Designing an antibody Fv against ribosomal protein L22 like 1

This site on ribosomal protein L22 like 1 mixes acidic side chains with hydrophobic ones, many of them on loops. A binder has to cover the nonpolar surface while leaving each carboxylate either in water or with a polar partner. All structures and outcomes here are model predictions, not experimental results.

Target sequence: MAPQKDKKPKKSTWKFNLDFTHPIEDGIFDSGNFEQFLREKVKVNGKTGNLGNVVHIECFKNKITVVSEKQFSKRYLKYLTKKYLKKNNLRDWLRVVASDKETYELRYFQISQDEDGSESED

Starting Fv: VH: EVQLVESGGGLVQPGGSLRLSCAASGFTLSSYAIHWVRQAPGKGLEWVASILSSRGSTYYADSVKGRFTISADTSKNTAYLQMNSLRAEDTAVYYCARERPPGGRRRLLRWDYWGQGTLVTVSS VL: DIQMTQSPSSLSASVGDRVTITCRASQSILKLLAWYQQKPGKAPKLLIYSADNLESGVPSRFSGSRSGTDFTLTISSLQPEDFATYYCQQNKNVGGPATFGQGTKVEIK

In silico complex, binder last:
């Protein structure tokens, strides 16, 4: 009988966070609508709309957590997020920025305060 | 002082073309969104087209898609509305308006300045 | 498309009256609604943005409120200069399609 070899555990769970706090609190980003968009658009085995127990999407306050039992890239979430922003005419105001290796956030495009000199804080 | 001044309105026959200008002063056009809104005589306000920031994104109402083109020339601080294939129902006062973009410094979305309008009449 | 149903289409009121104008959105627009005042021959003037924020220079007798998809403009004590037409506007898709209500004309009784 061949001895059973020790295998290094393969990663079996991929977890990514989407922290969209500022646009949600400003009232221009609809987190519930975005969560539904993700549920409809995320592909599992090449098919949308069938997350099953493979991909779990949880929303708590202003954060969405995506947990996958199959290999799932952070870049794929960025792609879907950009697609959502474009569909909802937000792409010109918001950019998707990595805040750490497992987290994306949305940031506003910077407006130069020096461009018209009369801009003031509300 | 922030100002928007529309020009280029006038009388034109159906099927004709007209180019409206929205000259901005007191702010940098590329830092804001510019909208065109029209109002037919005795009627309400109807959004027509928008151009956003230095990214150059454009949006159109269904009633004008394929006929109207919004653009901006940042060197002249002026937005334009090119109107082609004009119809009688395009007769209106055309306003341009500035939209303050949102920001992380509590700058909320708002259309804070409007021009005084330019009349376009489409009639045989 | 997001429909804005504004009511009433007109009203008559006296100086000092409390005036209430409503807009209802056909779907959620969060708080992305503005109110404008327009006098004959003039451009619209912004009164309220983001449902309940008063624009600088607008008298405090104007206020806005939201309950779900229902939005209200209130003038607490109508003044002679407030006789005008009022419009609501949604802009849920920032910088994209905007929709105005059909307007409410406020006339002297």
């Amino acid at each position: 009988m061949a001895p059973q070899k020790d295998k290094k555990p393969k990663k079996s769970t991929w977890k990514f966070n989407l922290d969209f706090t500022h646009p949600i609190e400003d009232g221009i980003f609809d987190s519930g609508n975005f969560e539904q968009f993700l549920r409809e658009k995320v592909k599992v085995n090449g098919k949308t709309g069938n997350l099953g127990n493979v991909v779990h999407i949880e929303c708590f306050k202003n954060k969405i957590t995506v947990v996958s039992e199959k290999q799932f890239s952070k870049r794929y979430l960025k792609y879907l997020t950009k697609k959502y922003l474009k569909k909802n005419n937000l792409r010109d105001w918001l950019r998707v920025v990595a805040s750490d290796k497992e987290t994306y956030e949305l940031r506003y495009f910077q407006i130069s305060q020096d461009e018209d000199g009369s801009e003031s804080e509300d | 002082e922030v100002q928007l001044v529309e020009s280029g309105g006038g009388l034109v026959q159906p099927g004709g073309s007209l180019r409206l200008s929205c000259a901005a002063s007191g702010f940098t056009l590329s830092s804001y969104a510019i909208h065109w809104v029209r109002q037919a005589p005795g009627k309400g306000l109807e959004w027509v087209a928008s151009i956003l920031s230095s990214r150059g994104s454009t949006y159109y109402a269904d009633s004008v898609k394929g006929r109207f083109t919004i653009s901006a020339d940042t060197s002249k601080n002026t937005a334009y509305l090119q109107m082609n294939s004009l119809r009688a129902e395009d007769t209106a006062v055309y306003y341009c308006a500035r939209e303050r973009p949102p920001g992380g410094r509590r700058r909320l979305l708002r259309w804070d300045y409007w021009g005084q309008g330019t009349l376009v009449t489409v009639s045989s | 498309d997001i429909q804005m149903t504004q009511s009433p289409s007109s009203l008559s009121a006296s100086v000092g009256d409390r005036v209430t104008i409503t807009c209802r959105a056909s779907q959620s627009i969060l708080k992305l609604l503005a109110w404008y005042q327009q006098k004959p021959g003039k451009a619209p003037k912004l009164l309220i943005y983001s449902a309940d924020n008063l624009e600088s220079g607008v008298p405090s007798r104007f206020s806005g409120s939201r309950s779900g998809t229902d939005f209200t403009l209130t003038i607490s004590s109508l003044q002679p200069e407030d006789f005008a037409t009022y419009y609501c506007q949604q802009n849920k898709n920032v910088g994209g399609p905007a929709t105005f209500g059909q307007g409410t004309k406020v006339e002297i009784k």

HC and LC mark the binder's heavy and light chains, and residues without a chain label belong to the target. Numbering is sequential along each chain. Each variant is made from the incumbent, the best design so far, and compared with it.

1. The variant with HC L109I, HC D112Y and LC K92R is predicted to bind more tightly than the starting design. None of the old side chains has a steady contact. Now LC R92 hydrogen-bonds to the backbone of target I28, HC Y112 lies against D122, and HC I109 grazes D26 and I28. The pose shifts, giving the HC G103 backbone a hydrogen bond to D26 and parting HC R55 from the like-charged R91, though some packing on I111 is lost. No single change can take the credit, and all three are carried forward.

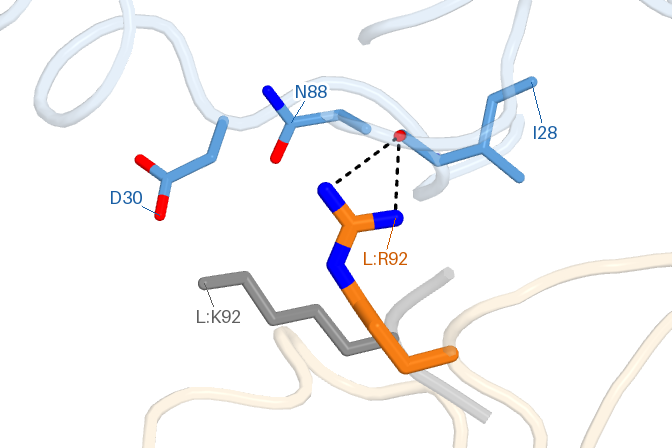
LC K92R beside target I28, D30 and N88, with the old side chain in gray, the new one in orange and target residues in blue. In every panel, a dashed line is a polar contact in that particular model; the text counts only contacts that most of the models share.

2. The binder bearing HC Y59Q outperforms the incumbent in the prediction. This CDR-H2 position trades the tyrosine's hydrogen bond to target D92 for a faint contact with N89, which hardly explains the gain. The benefit may lie in CDR-H3, where HC P102 now meets D26 and the HC R105 backbone bonds to E25, even as HC Y112 and HC Y113 leave D122. The change is kept.

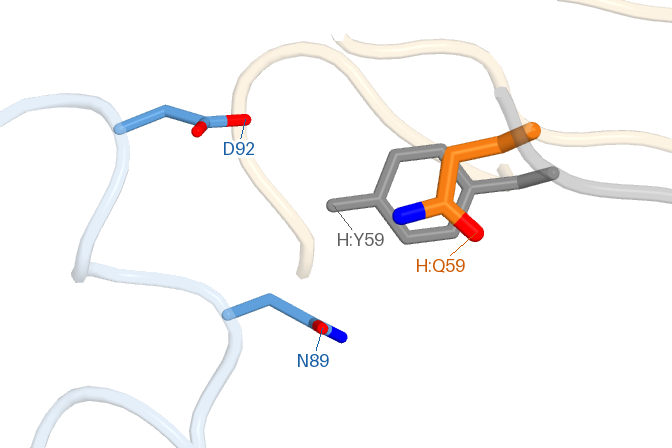
HC Y59Q with target N89 and D92.

3. HC S54Y, HC R100K and HC P102V together are computed to be strongly unfavorable. HC P102 nestles among target D26, I28, W93 and Y108, whereas valine, in a shifted pose, only brushes D122. HC K100 loses the arginine's packing on E121, and HC Y54 makes little contact. HC G103 and HC G104 lose their backbone bonds to D26, suggesting that the proline helps to shape CDR-H3.

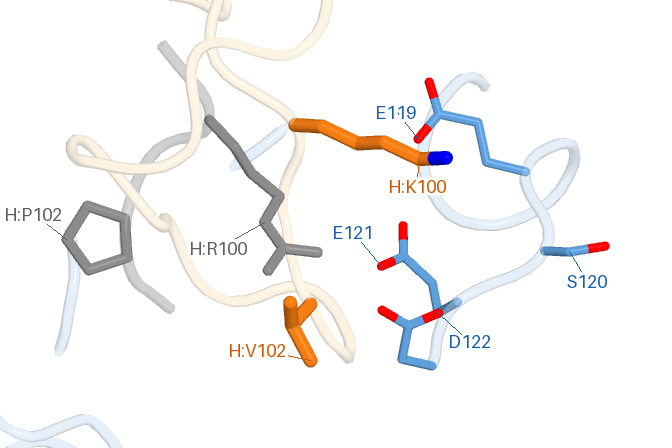
HC P102V and HC R100K near target E119, S120, E121 and D122, with the old binder laid onto the new pose.

4. Against the incumbent, the variant with HC S31K, HC P102S and HC Y113R is predicted to bind far more weakly. It cannot be placed reliably on the target, so its contacts are unknown. In the incumbent, HC S31 bonds to the backbone of target S112, and HC Y113 has no steady partner. Losing the well-packed proline is a plausible cause, but is not isolated here.

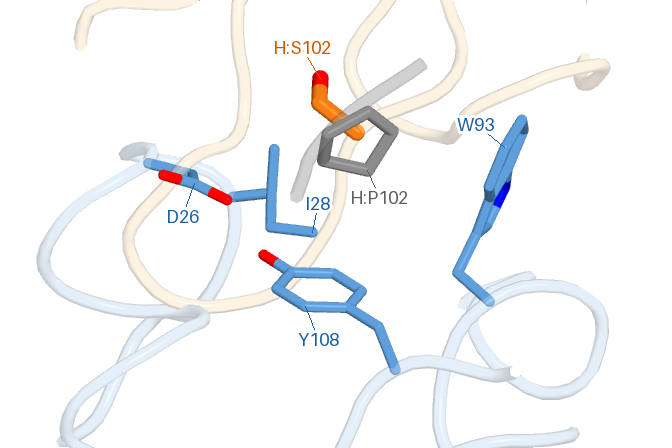
HC P102S laid onto the earlier design's pose, among target D26, I28, W93 and Y108.

5. Under LC L30I, the modelled interface becomes neither clearly stronger nor weaker. Either isomer at this CDR-L1 position rests against target I28, F29 and D30, so the site appears indifferent to where the side chain branches. Nearby, LC R92 exchanges its hydrogen bond to the I28 backbone for one to N88. The incumbent keeps its leucine.

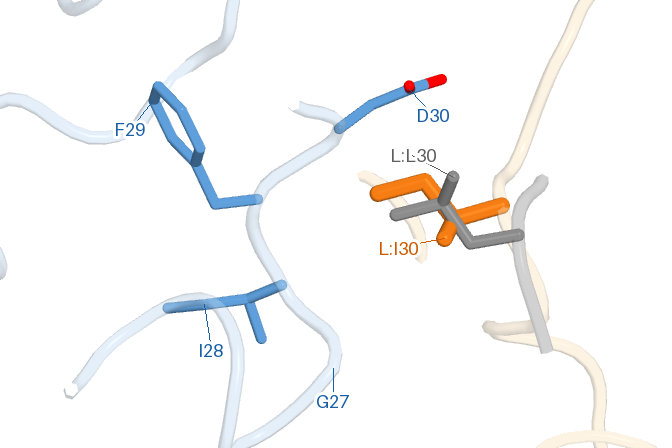
LC L30I with target G27, I28, F29 and D30.

6. The variant with LC R92S and LC N93D is expected to bind much less tightly than the incumbent. In CDR-L3, the short serine loses the bond to the backbone of target I28, and the aspartate no longer hydrogen-bonds to N89. The pose shifts, and CDR-H2 gives up contacts with D92 and F109. Both changes make the binder more negative, which probably suits this acidic site poorly.

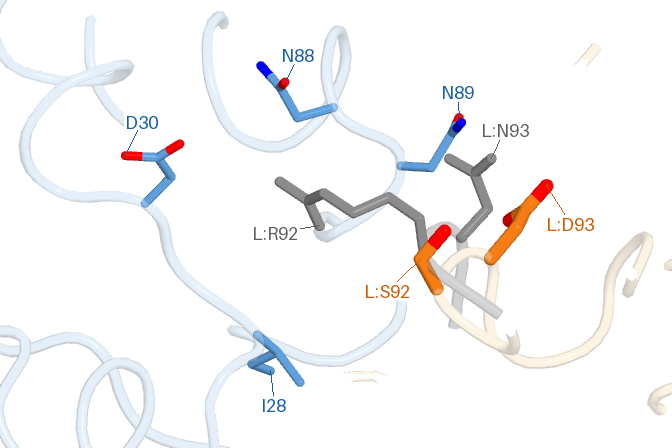
LC R92S and LC N93D with target I28, D30, N88 and N89.

7. The binder bearing LC L30H falls far short of the incumbent in the prediction. Histidine keeps contact with target D30 but loses I28 and F29, and LC R92 loses its bond to the I28 backbone. New salt bridges from HC R100 and HC R110 to D122 do not compensate. Since isoleucine is tolerated, the position seems to need an aliphatic side chain.

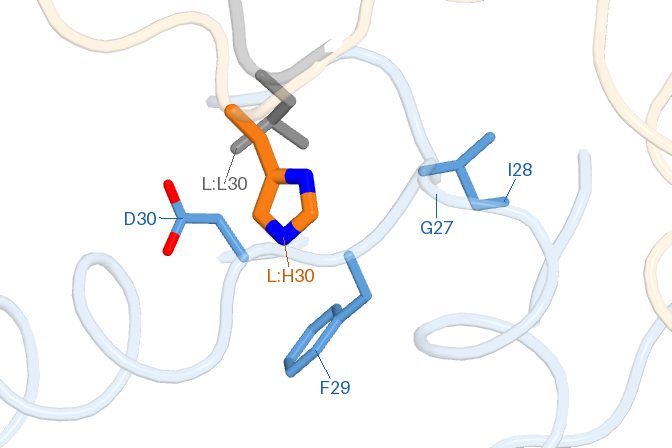
LC L30H with target G27, I28, F29 and D30.

8. HC S57N, HC R107H and LC S28H together are modelled as highly unfavorable. HC N57 loses the serine's hydrogen bond to target D92. HC H107 only skims D26, where the arginine had a backbone bond to that residue and a salt bridge to E121. LC position 28 stays marginal beside D30, so the lost polar contacts of the heavy chain are the likelier cause.

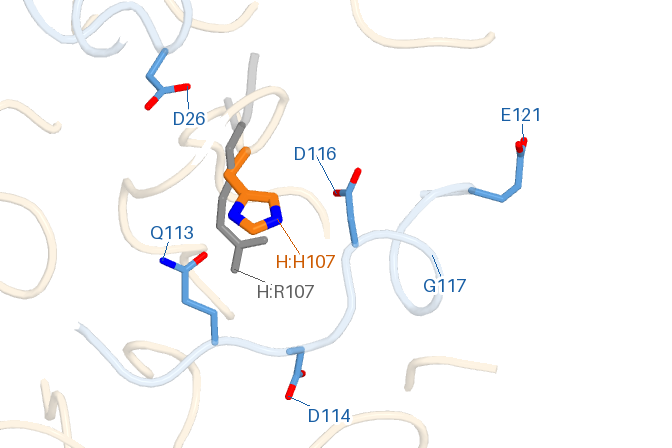
HC R107H with target D26, Q113, D114, D116, G117 and E121.

9. Compared with the incumbent, the variant with HC F27Y and HC A33V is predicted to bind more tightly. In CDR-H1, HC V33 reaches target W93, where the incumbent's alanine has no steady contact, and elsewhere HC R55 forms a salt bridge with D92. HC position 27 has no steady contact before or after. Extra nonpolar surface against the indole is the simplest explanation, though an indirect effect of the tyrosine remains possible. Both changes are carried forward.

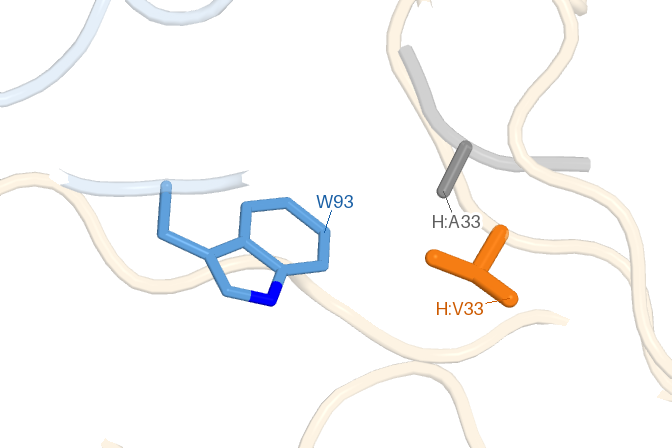
HC A33V with target W93.

10. With HC G104N and HC L108R, the computed interface becomes weaker. HC N104 lacks the glycine's backbone bond to target D26, and HC R108 leaves the leucine's place against D26 for a glancing contact with E121. The pose shifts, and neighbouring backbone bonds to E25 and D26 disappear. Glycine may permit a turn that the loop needs, and added positive charge does not rescue the pair.

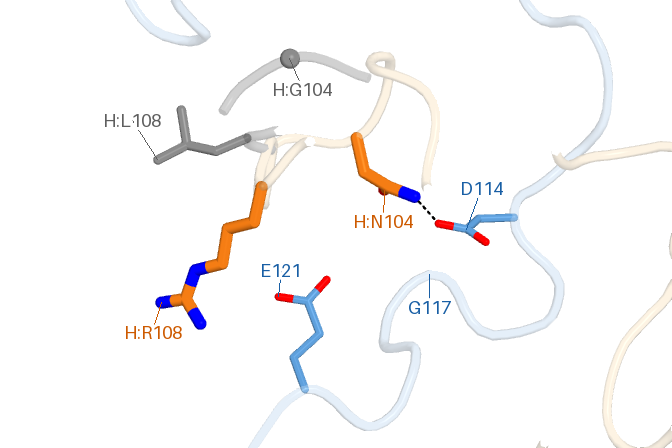
HC G104N and HC L108R near target D114, G117 and E121, with the old binder laid onto the new pose.

11. The LC V94Y variant is predicted to bind far less tightly than the incumbent. Valine in CDR-L3 touches both target I28 and W93, and its backbone hydrogen-bonds to W93. Tyrosine retains only the packing on W93. The pose moves and CDR-H3 loses contacts with D26, as might happen if the ring is too large for the space.

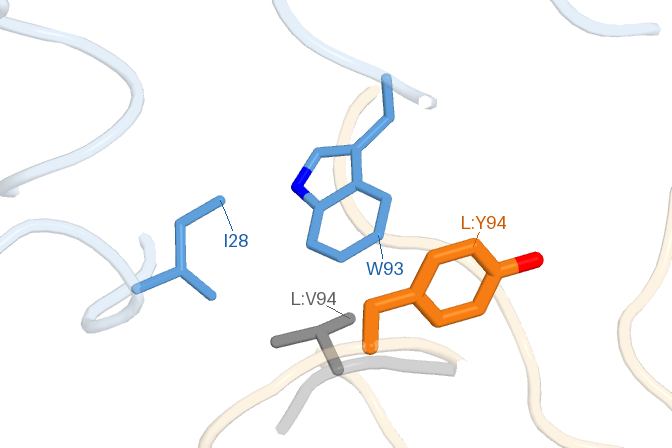
LC V94Y with target I28 and W93.

12. The binder bearing HC S31Y, HC V33F and HC P101L is expected to underperform the incumbent by a wide margin. No dependable binding geometry emerges. HC V33 and HC P101 both sit against target W93 in the incumbent, while HC S31 is at the edge of I111. Enlarging both neighbours of the tryptophan may crowd it, but the three effects cannot be separated.

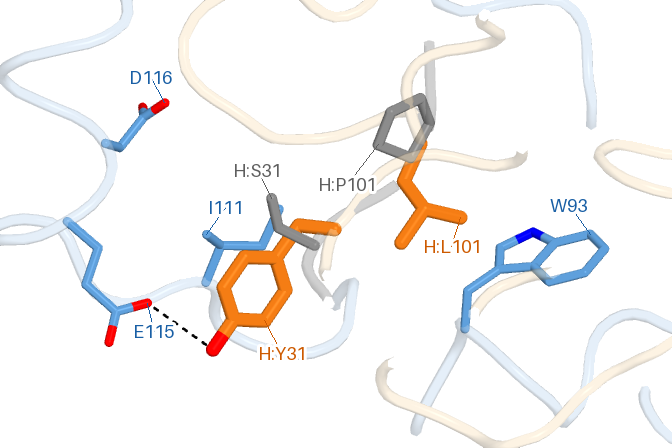
HC S31Y and HC P101L with target W93, I111, E115 and D116.

13. Pairing HC P102L with HC G104L is very unfavorable in the model. HC L102 still covers target I28, W93 and Y108, but loses D26 and the backbone bond to S112. HC L104 lies against I111 and E115 instead of bonding to D26. In the shifted pose, HC G103, HC R105 and HC R106 also lose backbone bonds to E25 or D26. Hydrophobic contact apparently cannot replace the loop's shape.

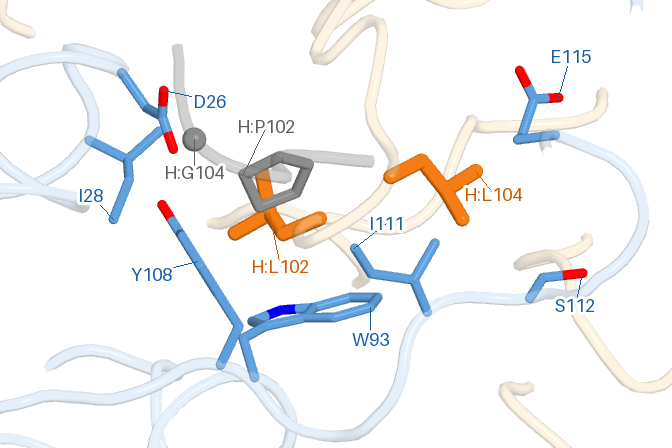
HC P102L and HC G104L with target D26, I28, W93, Y108, I111, S112 and E115.

14. Set against the incumbent, the variant with HC L52R and LC L30T has weaker predicted binding. HC R52 keeps target W93 but loses D92, despite their opposite charges. The smaller, polar LC T30 leaves I28 and D30 and bonds to the G27 backbone. The pose shifts, with HC R107 gaining H22 and E25 while other CDR-H3 residues release D26. Either change could be responsible.

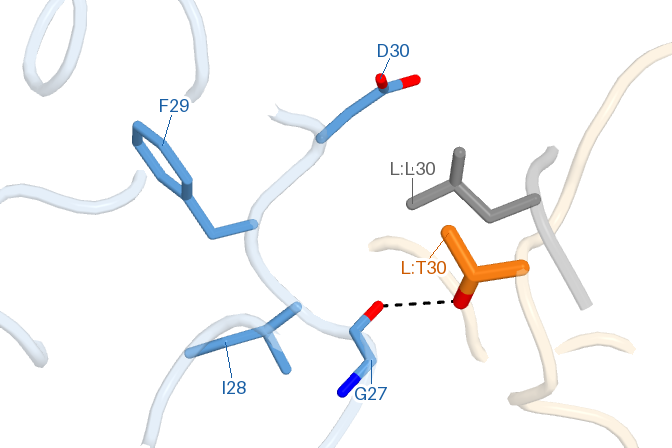
LC L30T with target G27, I28, F29 and D30.

15. Under HC V33L, the predicted interface becomes much weaker. Leucine still contacts target W93, but the pose shifts, HC S57 loses its bond to D92, and HC P102 and HC G103 lose D26. The longer side chain probably pushes the binder out of register. This is a lone change, so the position appears sensitive to even one extra carbon.

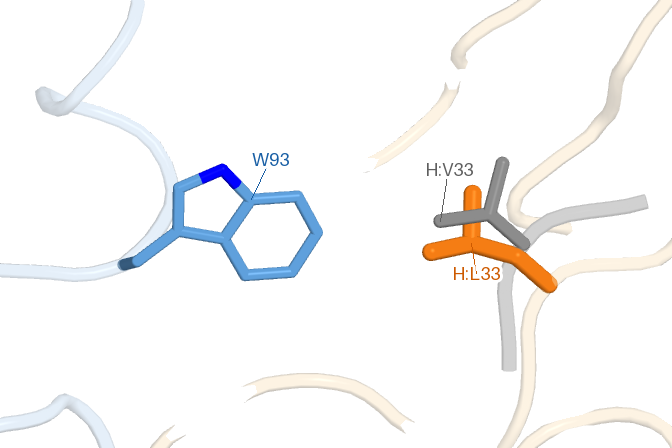
HC V33L with target W93.

16. The variant with HC S30K and HC I109L is expected to bind far less tightly than the incumbent. HC position 30 has no steady contact either way, and both isomers at HC position 109 touch target I28, so the direct contacts do not explain the result. The pose shifts and HC P102, HC G103 and HC G104 lose D26. Isoleucine's branching may brace CDR-H3, which would fit variant 1, but neither variant isolates it.

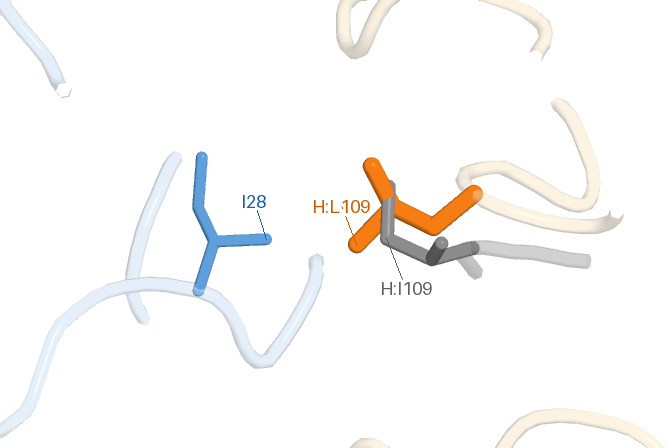
HC I109L with target I28.

The best design is variant 9, which carries HC F27Y, HC A33V, HC Y59Q, HC L109I, HC D112Y and LC K92R. It is predicted to bind far better than the starting Fv, and its interface is modelled with confidence.

Final Fv: VH: EVQLVESGGGLVQPGGSLRLSCAASGYTLSSYVIHWVRQAPGKGLEWVASILSSRGSTQYADSVKGRFTISADTSKNTAYLQMNSLRAEDTAVYYCARERPPGGRRRLIRWYYWGQGTLVTVSS VL: DIQMTQSPSSLSASVGDRVTITCRASQSILKLLAWYQQKPGKAPKLLIYSADNLESGVPSRFSGSRSGTDFTLTISSLQPEDFATYYCQQNRNVGGPATFGQGTKVEIK

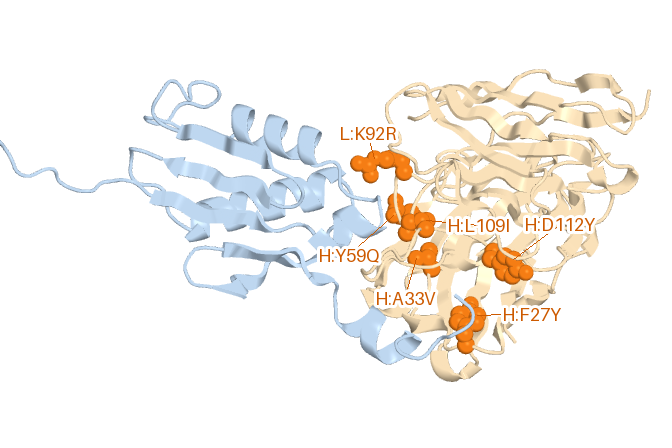
The whole final complex, with the target in pale blue, the binder in pale orange and side chains that differ from the start as orange spheres.

The predictions favor closely fitted nonpolar side chains around target I28 and W93. HC V33, HC L52 and HC P101 meet W93; HC I109, LC L30 and LC L32 meet I28; and HC P102 and LC V94 span both. The single changes give the firmest guidance: valine over leucine at HC 33, valine over tyrosine at LC 94, leucine or isoleucine over histidine at LC 30, and glutamine over tyrosine at HC 59.

For the acidic residues, the predictions favor a CDR-H3 whose backbone, from HC G103 to HC R107, hydrogen-bonds to target E25 and D26. That argues for keeping HC P102 and HC G104, although both are changed only in combinations. Around this core, HC R55 and HC S57 pair with D92, HC Y32 and HC R98 with E119, HC R98 and HC R110 with D122, and LC N93 with N89. The things to avoid are further bulk beside W93, a more negative CDR-L3, and changes that draw CDR-H3 away from D26, even when they add a salt bridge elsewhere.